# Editing a nanobody against a Chromobacterium DUF1902 domain-containing protein

Target, the DUF1902 domain-containing protein: MKPFSVHAVRDAEAGVWVASSKDVRGLVAEASTREELVAKLKVRIPELLELNDQPLPEGEIRFRLKWEEVSTEVICD

Starting nanobody, numbered sequentially along the chain: QVQLQESGGGLVQAGGSLRLSCAASGRTDSIEYMGWFRQAPGKEREFVAAIGALDGDTKYVDSVKGRFTISRDNSKNTVYLEMNSLKPEDTAVYYCGAAKEVLLYPELDSDYDYWGQGTQVTVSS

Predicted structure:
């Protein structure tokens, strides 16, 4: 079972990290620090998976973060 | 590639204290979770404690709550297990584990990517 992929992009103008994911529908989360963002994602991801009716066995919720400070075409997609 | 080095094990009398350390080296920026597990002779490896590398969230097995404390240093490359009020039942080889993912179920040893060699803790009465 592969972990969910989460991309966290620095928004320097707003002073936050903004997280999104193609694997978790509707995921948008932001925080001023990486530590705060991880704490929010640990709450938000299970909530969204439940709301989206995405079936997961217990012990399978894992996610991998990619931290990006410079915008790229991958992020714009 | 991450290497984990445990230290701090030894022989201690019941009621005593020990502090285990787990130093991570290599690609440590990829670590999202670290944990302690233990294995007594003839038993399966069991979960002891875990900590989130960035958010500092902690979890413990019930049998050690109030006696053991997991913590990390400011670099977040070293994790400690402070063990107080030790009992003979705590005798085991203690292993440090690290995972590349944020774990919601850090008690599952199959989710950890890297392991140390272990350090022996022996509690005599």
């Amino acid at each position: 079972m592969k972990p969910f992929s989460v991309h966290a992009v620095r928004d320097a103008e707003a002073g936050v990290w903004v997280a999104s994911s193609k694997d978790v529908r509707g995921l948008v989360a932001e925080a001023s620090t990486r530590e705060e963002l991880v704490a929010k994602l640990k709450v938000r991801i299970p909530e969204l998976l439940e709301l989206n009716d995405q079936p997961l066995p217990e012990g399978e919720i894992r996610f991998r973060l990619k931290w990006e400070e410079v915008s790229t075409e991958v992020i714009c997609d | 590639q991450v290497q984990l080095q445990e230290s701090g094990g030894g022989l201690v009398q019941a009621g005593g204290s020990l502090r285990l350390s787990c130093a991570a080296s290599g690609r440590t920026d990829s670590i999202e979770y670290m944990g302690w597990f233990r294995q007594a002779p003839g038993k399966e490896r069991e979960f002891v404690a875990a900590i989130g590398a960035l958010d500092g969230d902690t979890k413990y097995v019930d049998s050690v709550k109030g006696r053991f404390t997991i913590s990390r240093d400011n670099s977040k490359n070293t994790v400690y297990l402070e063990m107080n009020s030790l009992k003979p039942e705590d005798t085991a080889v203690y292993y440090c584990g690290a995972a590349k993912e944020v774990l919601l179920y850090p008690e599952l040893d199959s989710d950890y990517d890297y392991w140390g060699q272990g350090t022996q803790v022996t509690v005599s009465s």

All structures and binding effects here are predictions from modelled interfaces, not measurements.

## L to E at position 104

Does this CDR3 edit give the binder better predicted affinity than the reference, the best design so far?

Result: No, far poorer predicted affinity. L104 lies against the target's K42, P46 and I61, while the variant cannot be placed reliably. Despite the nearby lysine, this largely hydrophobic patch probably disfavors a charged side chain.

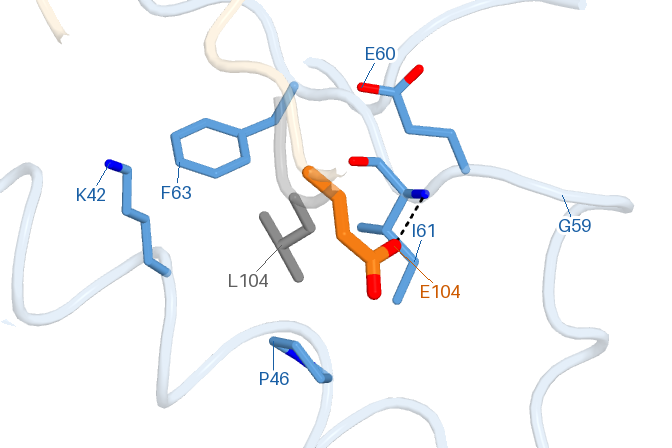
L to E at position 104 near target K42, P46 and I61, with the old side chain gray, the new one orange and target residues blue. The close-ups each come from a single predicted structure, whose polar contacts are dashed; the text follows the consensus of the predictions, so the two can differ.

## L to F at position 103

Is this CDR3 variant predicted to bind more tightly than the reference?

Result: No, less tightly. L103 rests against the target's R62. An aromatic ring can stack with arginine, but the variant's binding position is uncertain, so the cause is unclear.

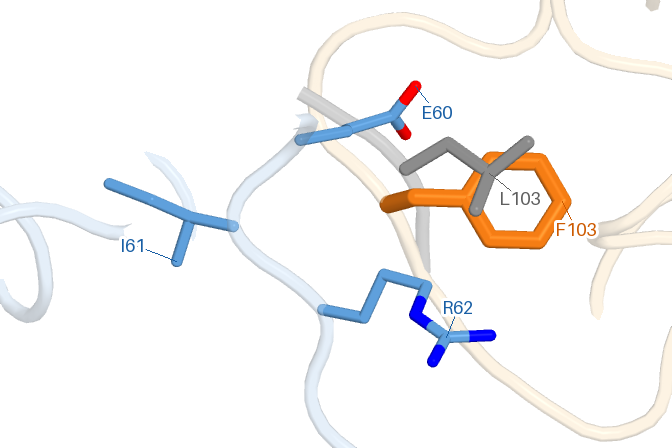
L to F at position 103 beside target E60, I61 and R62.

## L to I at position 54

Does this CDR2 edit sacrifice predicted binding strength?

Result: No, predicted strength improves, and this candidate becomes the reference. Isoleucine keeps leucine's contacts with target E35, V38 and W67 and adds R34, while the binder's D55 now meets E35. Branching nearer the backbone may fit this helix surface better.

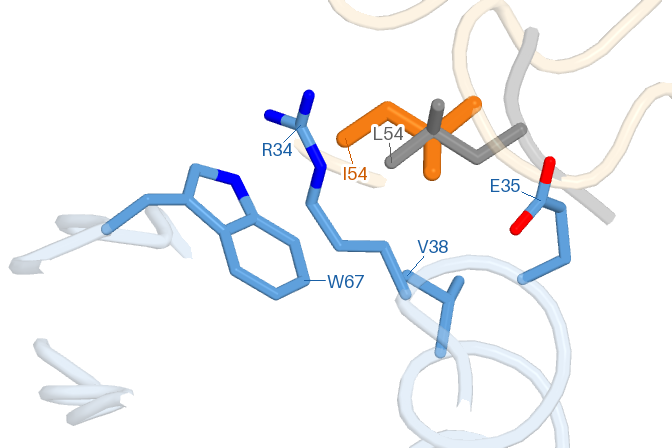
L to I at position 54 among target R34, E35, V38 and W67.

## L to W at position 104

Can this variant out-bind the reference in the model?

Result: No, it falls far short. L104 nestles among target K42, P46, I61 and F63, whereas the tryptophan variant finds no dependable placement. The large ring is hydrophobic but probably too bulky.

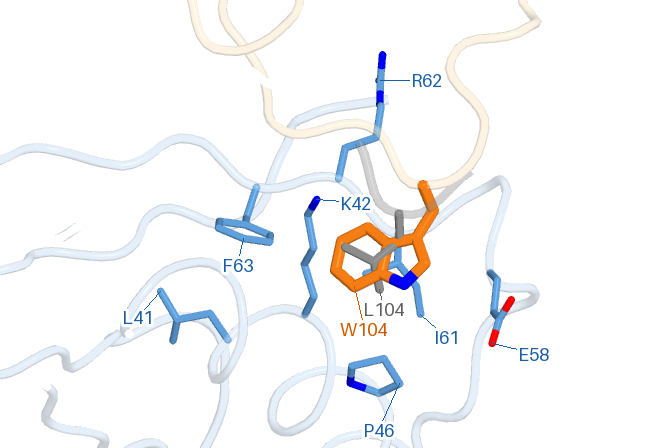
L to W at position 104 near target K42, P46, I61 and F63.

## Y to Q at position 33, D to T at position 57, L to I at position 103

Are these edits together likely to improve, impair or maintain binding?

Result: They are predicted to impair it greatly, with no trustworthy binding arrangement. In the reference, Y33 in CDR1 hydrogen-bonds to target K42, D57 in CDR2 forms a salt bridge with it, and L103 touches R62. Replacing K42's partners may be costly, but no single edit can be blamed.

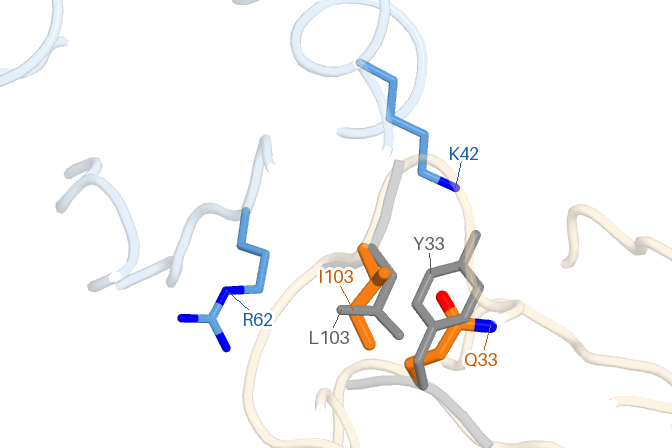
L to I at position 103 and Y to Q at position 33, with target R62 and K42.

## V to Y at position 102

How does this CDR3 variant's predicted binding compare with the reference's?

Result: It is far weaker, and its placement is doubtful. V102 sits among target V38, K42 and F63, and its backbone hydrogen-bonds to that of F63. This space between helix and strand probably cannot hold tyrosine.

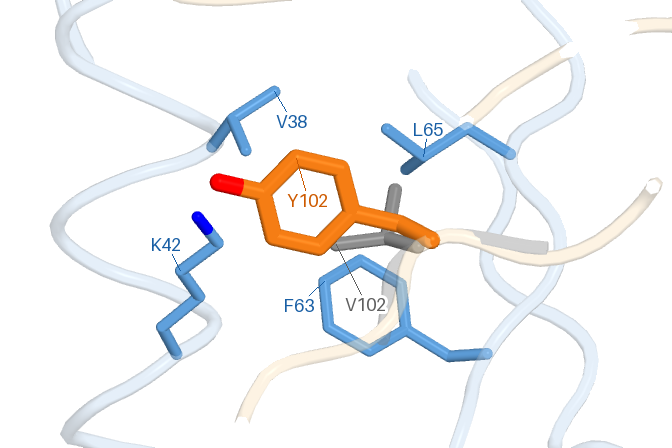
V to Y at position 102, laid onto the earlier design's pose, with target V38, K42, F63 and L65.

## Y to A at position 105

Does this CDR3 edit give better predicted affinity than the reference has?

Result: Yes, far better predicted affinity, making this candidate the reference. Y105 touches target E58, G59 and I61; alanine touches only E58, and the binder's E101 loses a salt bridge with R62. Lost contacts do not explain the gain, though removing the ring may let the loop settle more comfortably.

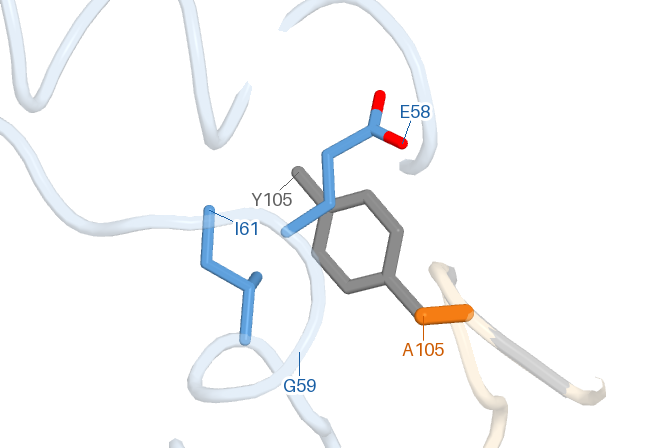
Y to A at position 105 beside target E58, G59 and I61.

## D to R at position 55, E to Y at position 101, D to Y at position 111

Is this variant predicted to bind more tightly than the reference?

Result: No, far less tightly, and no convincing complex emerges. The binder's D55, E101 and D111 form salt bridges with target K42, R64 and R62, respectively. All these acids go, and R55 could repel K42, but the individual effects cannot be separated.

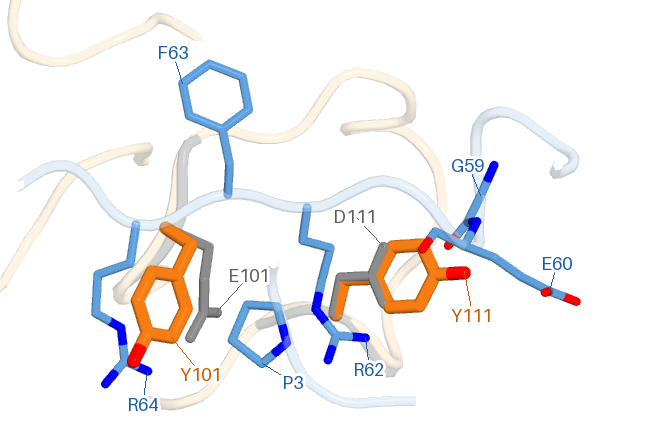
E to Y at position 101 and D to Y at position 111, laid onto the earlier design's pose, near target P3, R62 and R64.

## E to N at position 32, Y to A at position 33, I to L at position 54

Do these edits sacrifice predicted binding strength?

Result: Yes, a great deal of it. The binder's E32 only grazes target L65, but Y33 hydrogen-bonds to K42; neither replacement holds a lasting contact. L54 meets target E35, V38 and W67 but not R34. Reversing the earlier isoleucine gain and losing the hydrogen bond may both contribute.

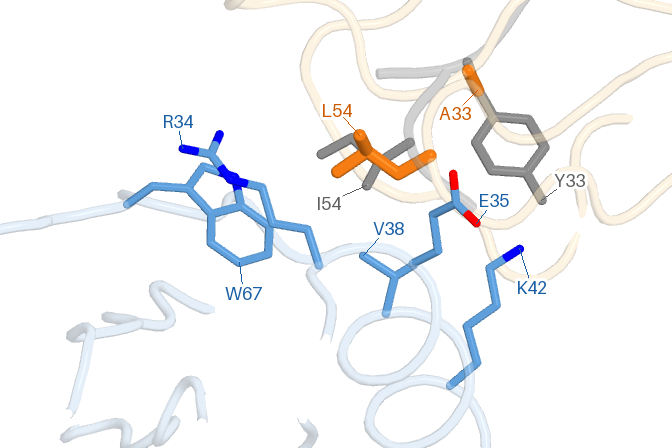
I to L at position 54 and Y to A at position 33, near target R34, V38, K42 and W67.

## M to V at position 34, K to P at position 100, D to L at position 111

Can this variant out-bind the reference in the model?

Result: Yes, it can, and all three edits carry forward. Binder position 34 stays clear of the target. P100 keeps contact with target R64 without lysine's like charge. L111 still touches target R62, whose salt bridge passes from D111 to the binder's E101. Relieved repulsion may help, but no edit is isolated.

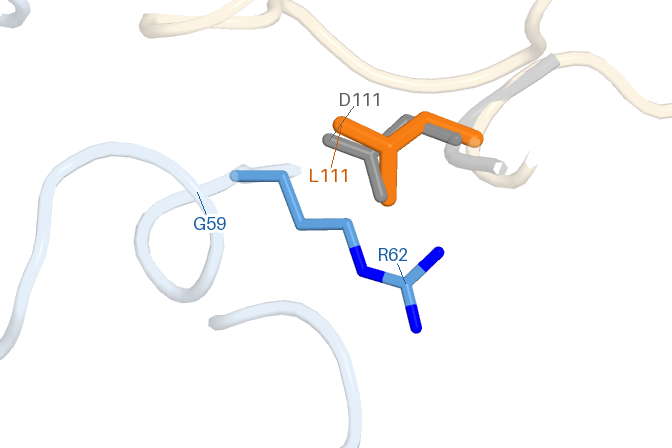
D to L at position 111 near target G59 and R62.

## E to I at position 32

Is this CDR1 edit likely to improve, impair or maintain binding?

Result: It is predicted to maintain it, and the reference stays. E32 merely brushes target L65 and W67, and isoleucine makes no persistent contact. The position seems too peripheral for added hydrophobicity to help.

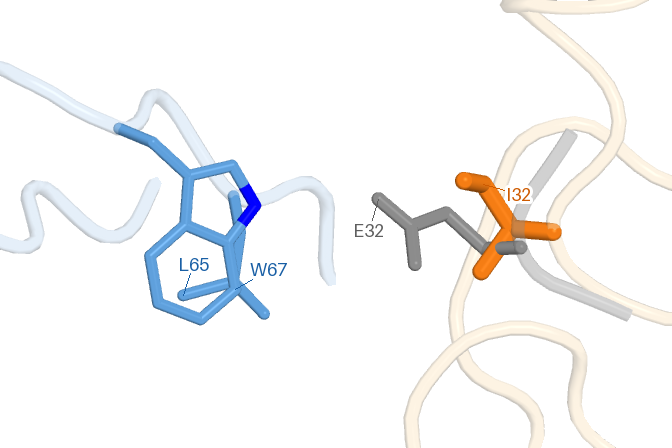
E to I at position 32 near target L65 and W67.

## D to S at position 55

How does this CDR2 variant's predicted binding compare with the reference's?

Result: It is far weaker. D55 touches target E35 and V38 and pairs with K42. Serine retains only V38, and the binder's Y33 stops resting against K42. A neutral hydroxyl apparently cannot replace the charge.

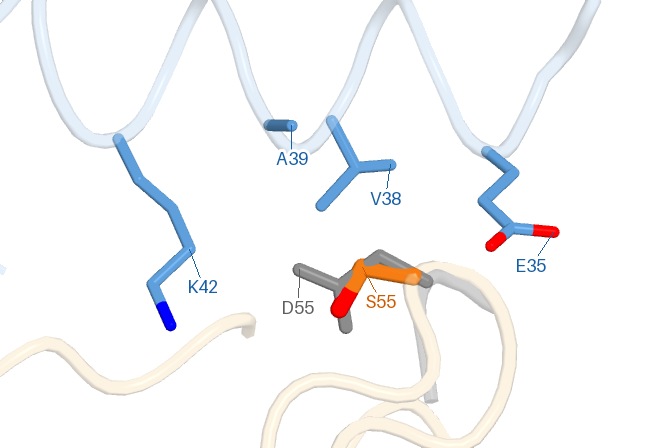
D to S at position 55 near target E35, V38 and K42.

## E to A at position 101

Does this CDR3 edit give better predicted affinity than the reference has?

Result: No, about equal predicted affinity, so E101 stays. Alanine still touches target P3 and R62 but loses F63 and the salt bridges with R62 and R64. A new hydrogen bond from the binder's P100 backbone to R64 may compensate, or those bridges may contribute little.

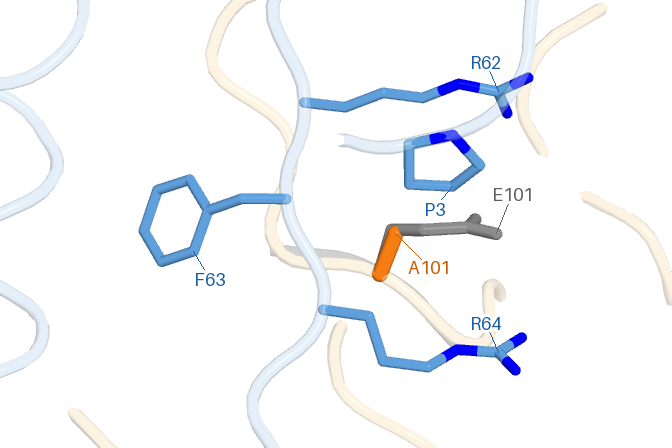
E to A at position 101 among target P3, R62, F63 and R64.

## L to P at position 104

Is this variant predicted to bind more tightly than the reference?

Result: No, less tightly. Proline keeps leucine's contacts with target K42, P46 and I61 and adds F63. However, the binder's Y33 no longer leans on K42, nor A105 on E58, suggesting that the rigid ring shifts the fit.

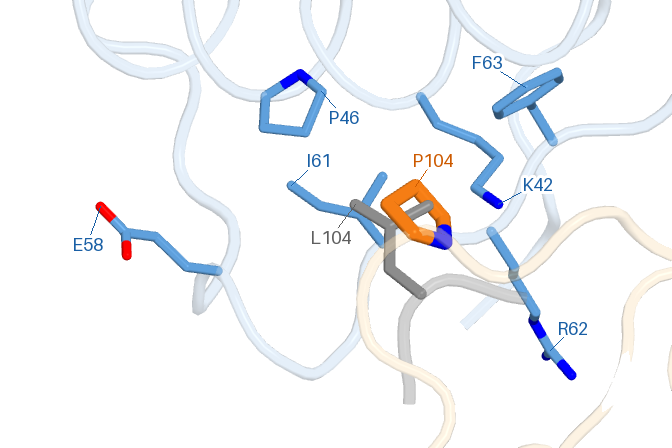
L to P at position 104 among target K42, P46, I61 and F63.

## D to W at position 55

Does this edit sacrifice predicted binding strength?

Result: Yes, heavily, and the variant's position on the target is uncertain. Tryptophan cannot reproduce D55's salt bridge with target K42, and it may also crowd E35 and V38.

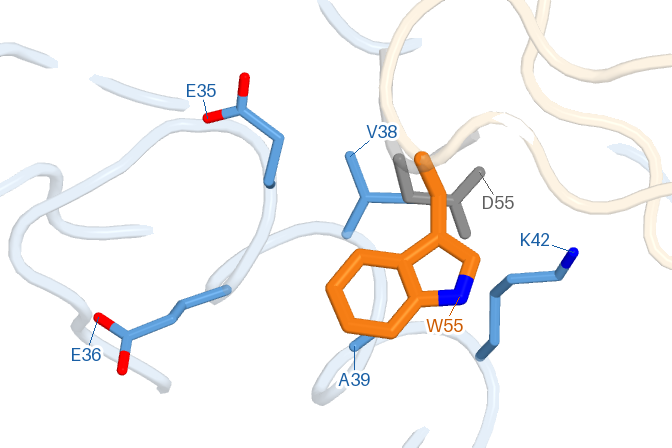
D to W at position 55 near target E35, V38 and K42.

## P to D at position 100

Can this CDR3 variant out-bind the reference in the model?

Result: No, it falls short. P100 lies against target R64, whereas aspartate hardly reaches it and forms no salt bridge. Proline's close fit or rigidity seems more useful than an opposite charge.

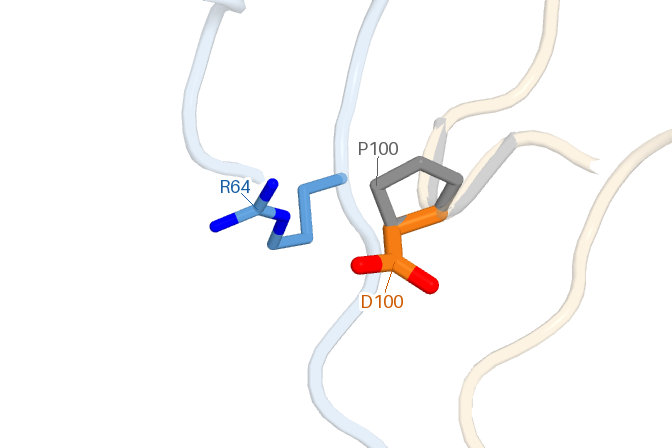
P to D at position 100 beside target R64.

## V to L at position 102

Is this edit likely to improve, impair or maintain binding?

Result: It is predicted to impair it greatly. Leucine keeps target V38, F63 and the backbone hydrogen bond, but trades K42 for L65. Together with the tyrosine result, this suggests a space sized for valine.

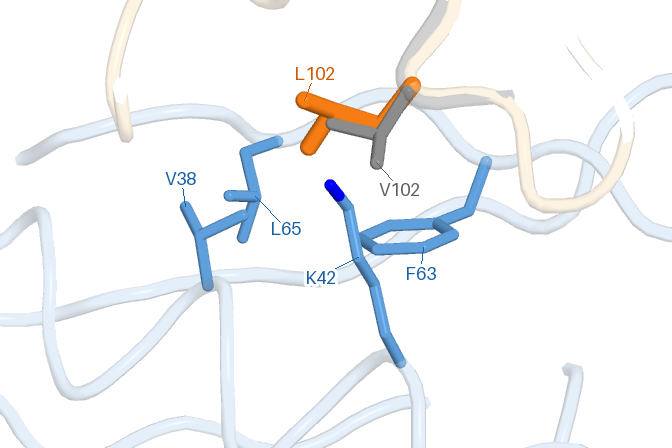
V to L at position 102 among target V38, K42, F63 and L65.

## D to A at position 55

How does this variant's predicted binding compare with the reference's?

Result: It is weaker. Alanine only skims target E35 and V38, the salt bridge with K42 disappears, and the binder's Y33 loosens against K42. The missing charge fits every loss at this position, though it does not explain why serine fares worse than alanine.

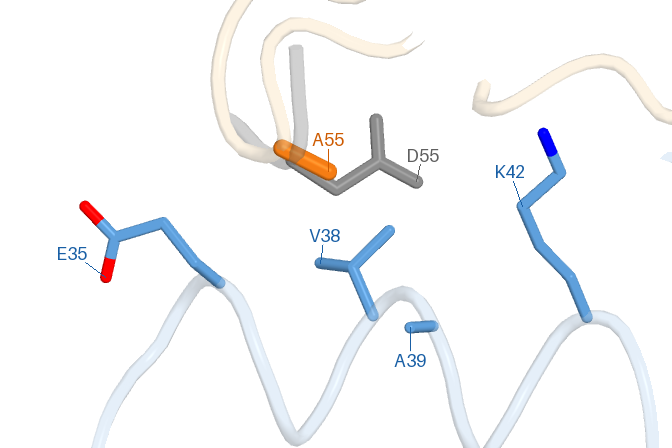
D to A at position 55 near target E35, V38 and K42.

## What the target wants from a binder

The best design carries V34, I54, P100, A105 and L111. It is predicted to bind far better than the start, with a confidently modelled interface.

Its sequence: QVQLQESGGGLVQAGGSLRLSCAASGRTDSIEYVGWFRQAPGKEREFVAAIGAIDGDTKYVDSVKGRFTISRDNSKNTVYLEMNSLKPEDTAVYYCGAAPEVLLAPELDSLYDYWGQGTQVTVSS

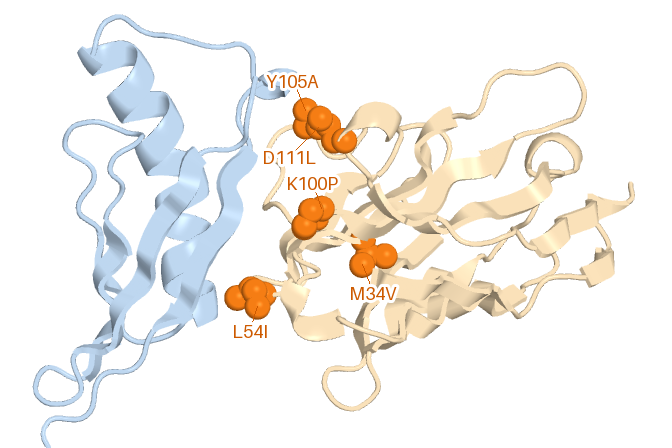
The final complex, with the target pale blue, the binder pale orange and side chains that differ from the start as orange spheres.

The predictions favor surrounding the target's K42 with the binder's Y33, D55 and D57. The evidence is strongest for an acid at 55, since the other two change only alongside other edits. Nearby, isoleucine at 54 suits the helix around target V38.

In CDR3, they favor closely fitted aliphatic side chains: V102 against target V38 and F63, L103 against R62, and L104 against P46 and I61. Small alanine does much better than tyrosine at 105, and proline beats aspartate at 100. Binder positions 32 and 101 tolerate the single replacements tried.

The predictions argue against removing the charge at 55, enlarging 102, putting phenylalanine at 103, or placing an acid, a bulky ring or proline at 104.